Client: What surface does this minibinder cover?

Consultant: A stretch of strands, loops and helix on a LIM zinc-binding domain-containing protein from Tylenchomorpha, where hydrophobic patches lie among arginines. All structures and binding effects here are computed, judged from a model's view of the interface rather than measured.

Client: The target is: MKIIKNYLVENLEFCLCSSCGLPIQDRFIYKVLDSQFYHEKCLNCSVCRQPFPSGTCFSRNSLLFCREHFLNTFGPKCSRCAAPIDERSIVRRANQHIYHLDCFQCVVCKREMKTGDQFYLIPMDGRLVCRQDFETAQKGVGQGCAESDFKK

The starting binder, our first reference, is: SGVYLLKFEKREREKVLERLSSLGEFEILDEWEDDEGFVYLDIRHKATLKELRSISDYFNVWIAQQ

Take K7R/D30E/I63V. Binder K7 touches target F74 and P76, D30 pairs with R93, and I63 grazes E87. Do these swaps make binding less effective?

Consultant: No, it is predicted to be about equally effective. R7 keeps the hydrogen bond to target F74's backbone and E30 the salt bridge, as expected with charges conserved. The reference changes only when a step improves on it.

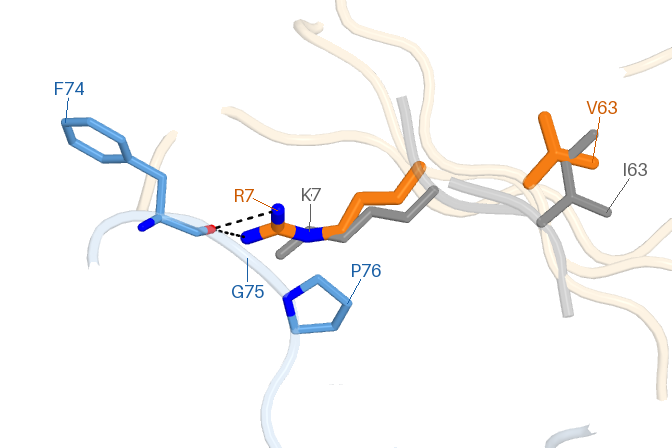
K7R/I63V near target F74, G75 and P76, with old side chains gray, new ones orange and target residues blue. The close-ups each come from a single predicted structure, whose polar contacts are dashed; the text counts only contacts that most of the models share.

Client: Binder D30 and W32 lie against target R93, and A64 against V91. Will D30Q/W32S/A64T engage more strongly?

Consultant: No, far less strongly, by prediction. T64 adds a hydrogen bond, but Q30 loses the salt bridge and S32 has no steady contact. Uncovering target R93 probably outweighs the addition.

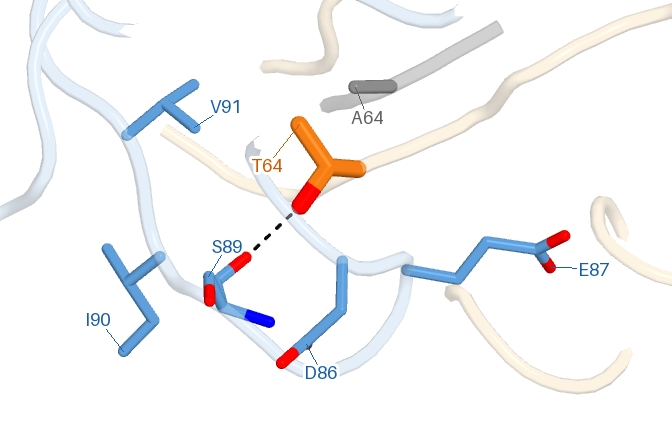
A64T beside target S89 and V91.

Client: Binder L5 touches target I98, K7 bonds to F74, and A64 meets V91. Gain, loss or no change from L5V/K7E/A64Y?

Consultant: Essentially no predicted change. The binder shifts, V5 meets target R93, and Y64 covers P76, I85, E87 and V91, perhaps offsetting the hydrogen bond that E7 lacks.

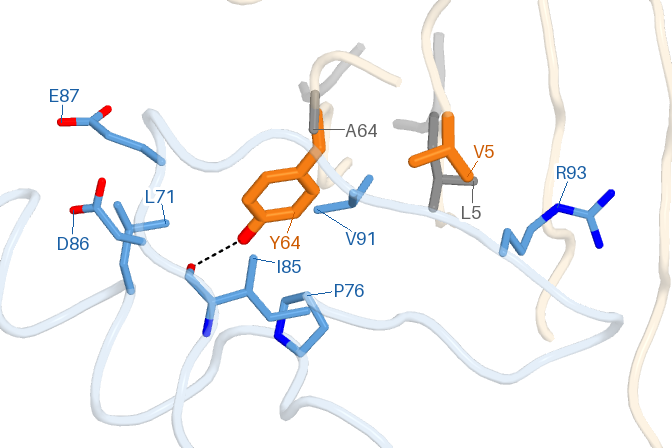
A64Y/L5V with target P76, I85, V91 and R93.

Client: Binder R53 sits against target R88, N60 against F70, and I63 grazes E87. Would R53Y/N60H/I63W be preferred over the reference?

Consultant: No, the reference is predicted to bind far better. The variant cannot be placed reliably, so contacts offer no explanation.

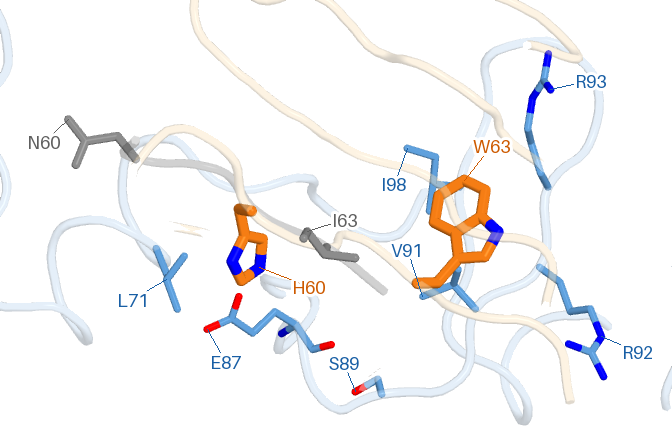
I63W/N60H overlaid on the reference pose, near target L71, E87 and V91.

Client: Binder W62 nestles among target P76, I85, E87 and V91, while V61 and Q66 hardly touch. Would V61N/W62Y/Q66Y lose grip?

Consultant: Yes, its modelled grip loosens greatly. Yet Y62 keeps much of that patch and Y66 lies along target V91 to R93, so the contacts leave this unexplained. Asparagine at 61 may suit the binder's strand poorly.

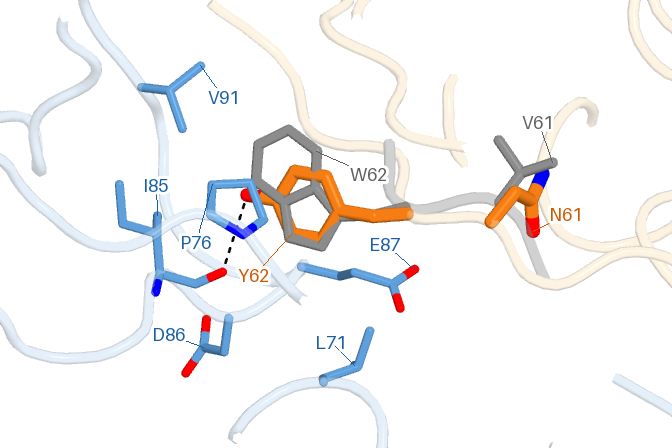
W62Y/V61N near target L71, P76 and I85.

Client: Binder E9 and E36 hold target R60, and D30 holds R93. Does E9N/D30I/E36D make the binder less effective?

Consultant: Yes, predicted binding is weaker. N9 and D36 make no lasting contact, and I30 only brushes target R93. Losing salt bridges to both arginines is the likely cost.

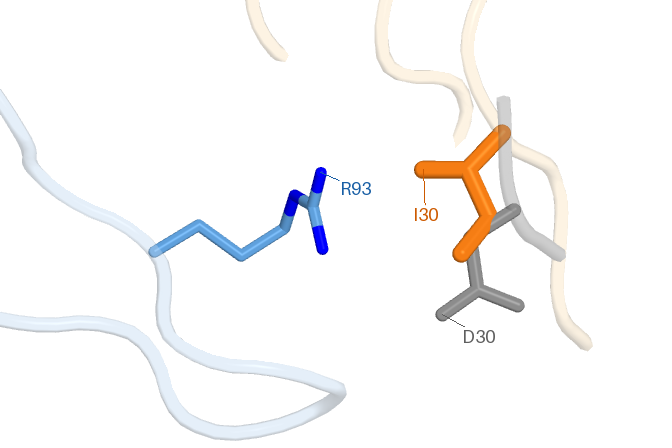
D30I beside target R93.

Client: Binder F38 rests on target R60 and F74, Q65 bonds to V91, and Q66 skims that strand. Will F38W/Q65A/Q66R engage more strongly?

Consultant: No, about as strongly in the model. W38 also reaches target F70, while R66 brings like charge near R93. A65 keeps the bond to V91, which runs between backbones and needs no particular side chain.

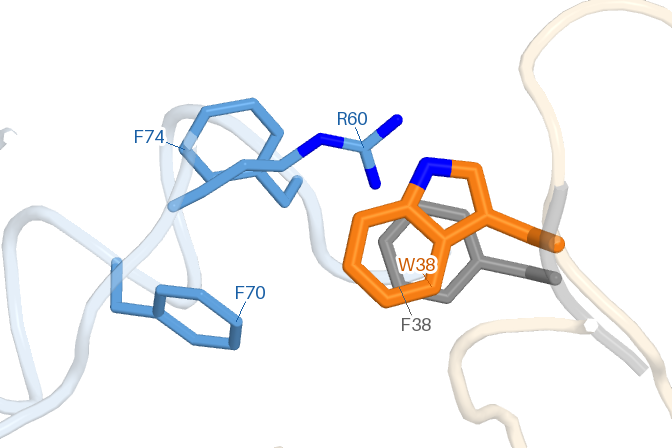
F38W with target R60, F70 and F74.

Client: Binder E9 pairs with target R60, D30 with R93, and Y40 covers I98. Gain, loss or no change from E9K/D30E/Y40I?

Consultant: A predicted loss. E30 keeps its salt bridge, but K9 faces target R60 with like charge and I40 loses contact. Repulsion and lost packing may both contribute.

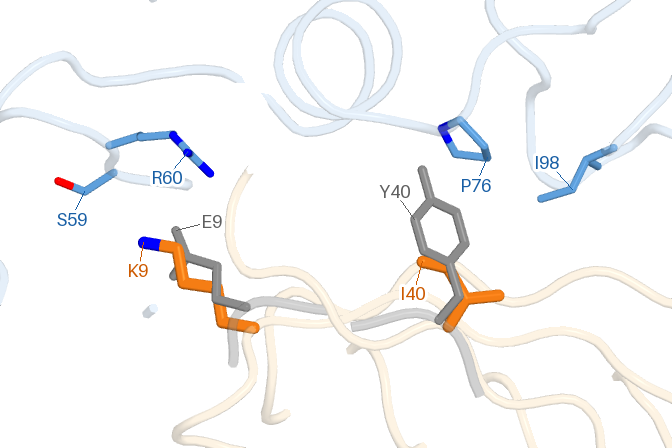
E9K/Y40I with target R60, P76 and I98.

Client: Binder N60 touches target F70, W62 the I85 patch, and A64 V91. Would N60F/W62Y/A64F be preferred?

Consultant: No, the reference is expected to bind better. F60 meets target M1 and F58, F64 takes the I85 patch, and Y62 moves to F70, L71 and G75, losing the hydrogen bond to I85. The rings may compete for room.

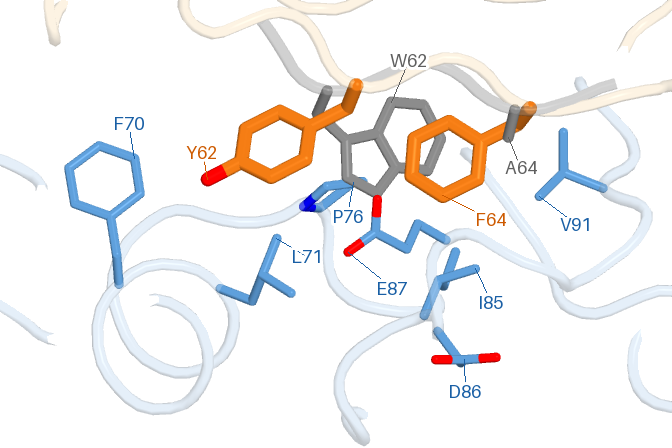
W62Y/A64F among target F70, L71, P76 and I85.

Client: Binder R11 has no steady partner, D42 pairs with target R93, and N60 touches F70. Would R11Y/D42E/N60M lose grip?

Consultant: No, its predicted grip tightens, making it the reference. M60 settles among target F58, R67, F70 and L71, E42 keeps the salt bridge, and Y11 grazes M1. Flexible, nonpolar methionine plausibly suits this largely hydrophobic patch, though no swap is tested alone.

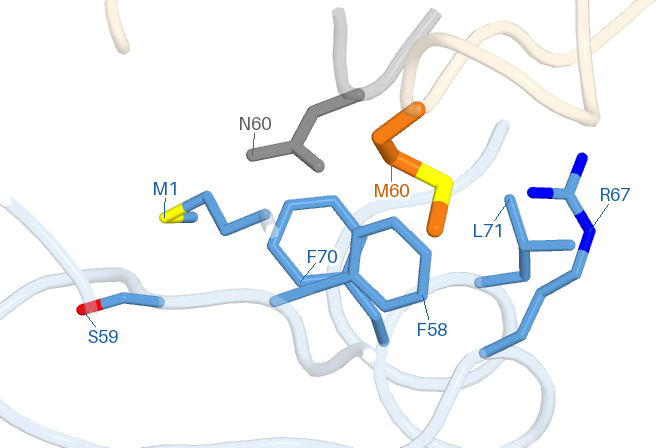
N60M among target F58, R67, F70 and L71.

Client: Binder K7 contacts target F74 and P76, while Y11 grazes M1 and I63 grazes E87. Does K7F/Y11R/I63L make binding less effective?

Consultant: No, more effective by prediction, and this becomes the reference. F7 lies across target F74, G75 and P76, and the restored R11 bonds to S59's backbone. L63 meets target I90 and pairs backbones with V91. Ring packing and added strand pairing may share the credit.

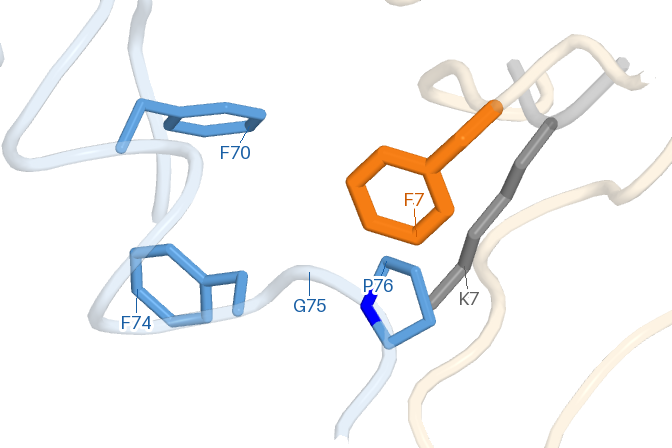
K7F beside target F74, G75 and P76.

Client: Binder E9 pairs with target R60, R11 bonds to S59, and S56 to R67. Will E9N/R11K/S56A engage more strongly?

Consultant: No, far less strongly in the model. All those links vanish and the binder sits differently, suggesting that together they set its orientation.

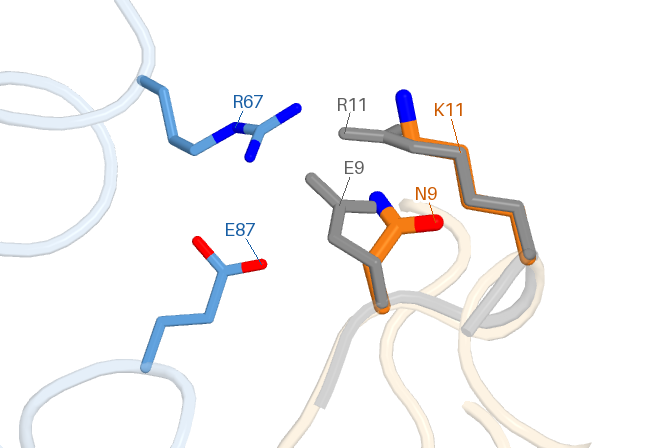
E9N/R11K near target R67 and E87, with the reference binder overlaid on the variant's pose.

Client: Binder F38 covers target R60, F70 and F74, M60 fills the F58 patch, and V61 hardly touches. Gain, loss or no change from F38L/M60D/V61Y?

Consultant: A large predicted loss. The binder shifts: L38 retains only target F70, D60 merely brushes R67, and Y61's backbone bonds to R67. Shrinking one hydrophobic side chain and charging another probably undermines the packing.

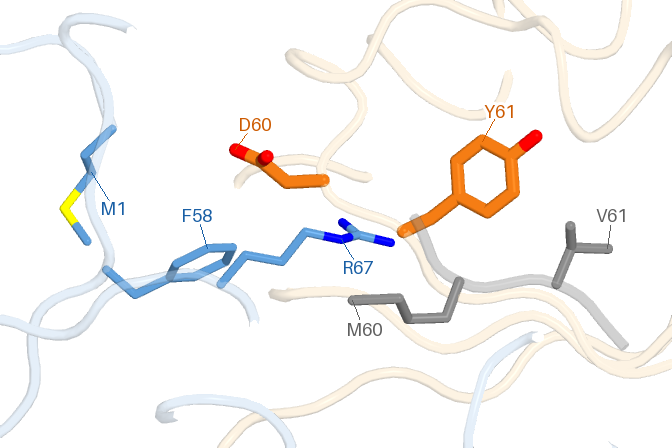
M60D/V61Y near target M1, F58 and R67, with the reference binder overlaid on the variant's pose.

Client: Binder E9 pairs with target R60, R11 bonds to S59, and W62 to the backbone of I85 and D86. Would E9D/R11Q/W62F be preferred over the reference?

Consultant: No, neither is predicted to bind better. D9 keeps the salt bridge, Q11 loses contact, and F62 covers the same patch without hydrogen bonds. Charge and ring packing seem to matter more than those bonds.

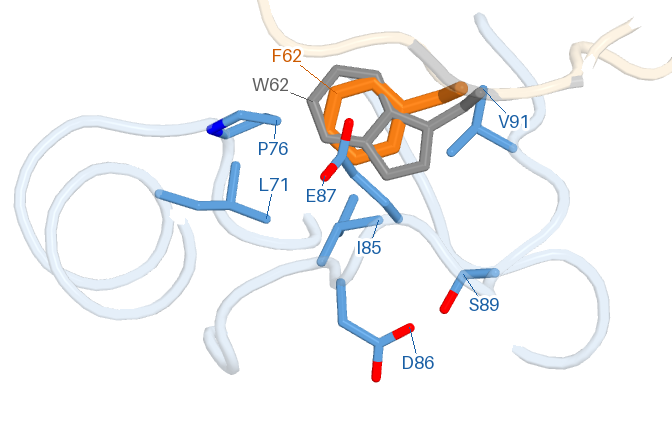
W62F among target L71, P76, I85 and V91.

Client: Binder D30 pairs with target R93, R53 bonds to E87, and L63 meets I90. Would D30F/R53H/L63F lose grip?

Consultant: No, its computed grip stays about the same. H53 loses the bond, but F63 keeps leucine's contacts. F30 lies on target R93 and N95, where packing may substitute for the salt bridge.

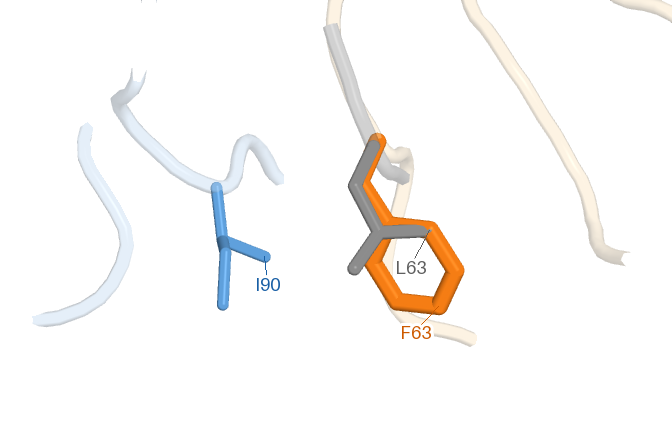
L63F beside target I90.

Client: Binder E42 pairs with target R93, R53 bonds to E87, and Q66 skims R92. Does E42L/R53F/Q66L make binding less effective?

Consultant: Yes, less effective, as modelled. F53 meets target R88 and L66 meets V91, but the salt bridges from binder positions 42 and 9 disappear. The new packing apparently cannot repay that.

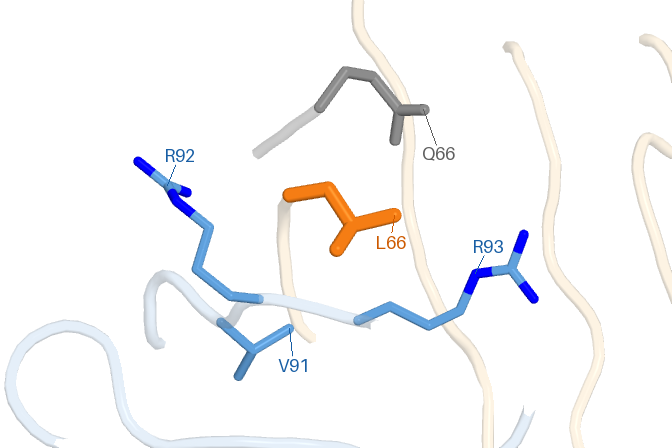
Q66L near target V91, R92 and R93, with the reference binder overlaid on the variant's pose.

Client: Binder R11 bonds to target S59, W32 covers R93 and Q96, and M60 fills the F58 patch. Will R11H/W32L/M60D engage more strongly?

Consultant: No, less strongly, by prediction. H11 and L32 scarcely reach the target, and D60 touches target M1 and F58 but leaves F70 and L71. Reduced packing at 32 and 60 is a likely cause.

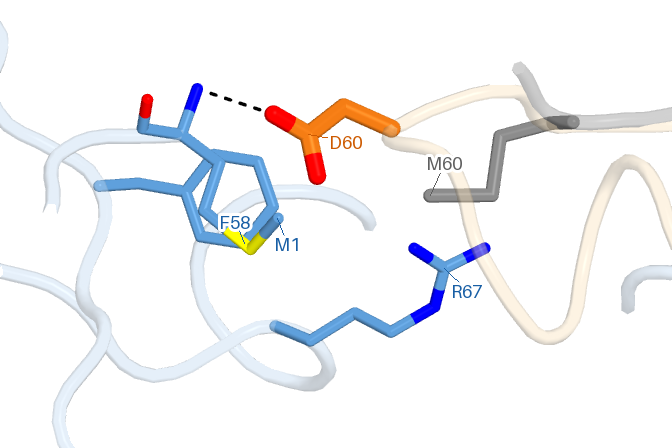
M60D near target M1, F58 and R67, with the reference binder overlaid on the variant's pose.

Client: Which design comes out best?

Consultant: The one carrying K7F/D42E/N60M/I63L, predicted to bind far better than the start: SGVYLLFFEKREREKVLERLSSLGEFEILDEWEDDEGFVYLEIRHKATLKELRSISDYFMVWLAQQ

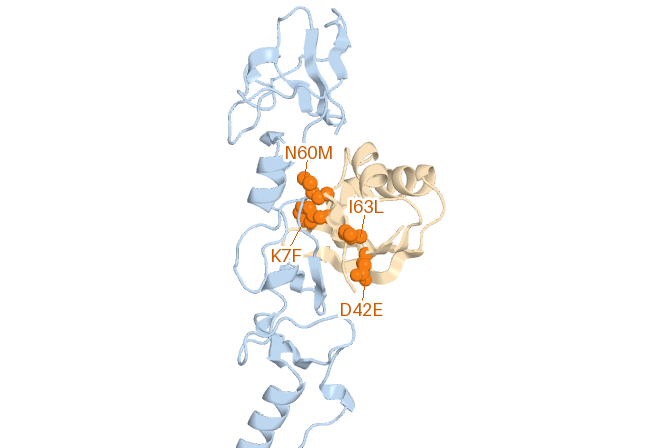
The final complex, target pale blue and binder pale orange, with side chains that differ from the start as orange spheres.

Client: So what does this target want from a binder?

Consultant: Swaps come in groups, so individual roles are inferred. The predictions favor a hydrophobic center: binder M60 against target F58, F70 and L71, rings at 7 and 38 around F74, and tryptophan or phenylalanine at 62 over P76, I85 and V91. Leucine or phenylalanine at 63 covers target I90, while the backbones of 63 and 65 pair with V91.

Around that center, they favor partners for the target's arginines: an acid at 9 for R60, S56 for R67, and an acid at 42 plus W32 for R93, with an acid or phenylalanine at 30.

They disfavor designs that remove the acid at 9 or 42, shrink 32 or 38, put aspartate at 60, or crowd extra rings into positions 60 to 64 together.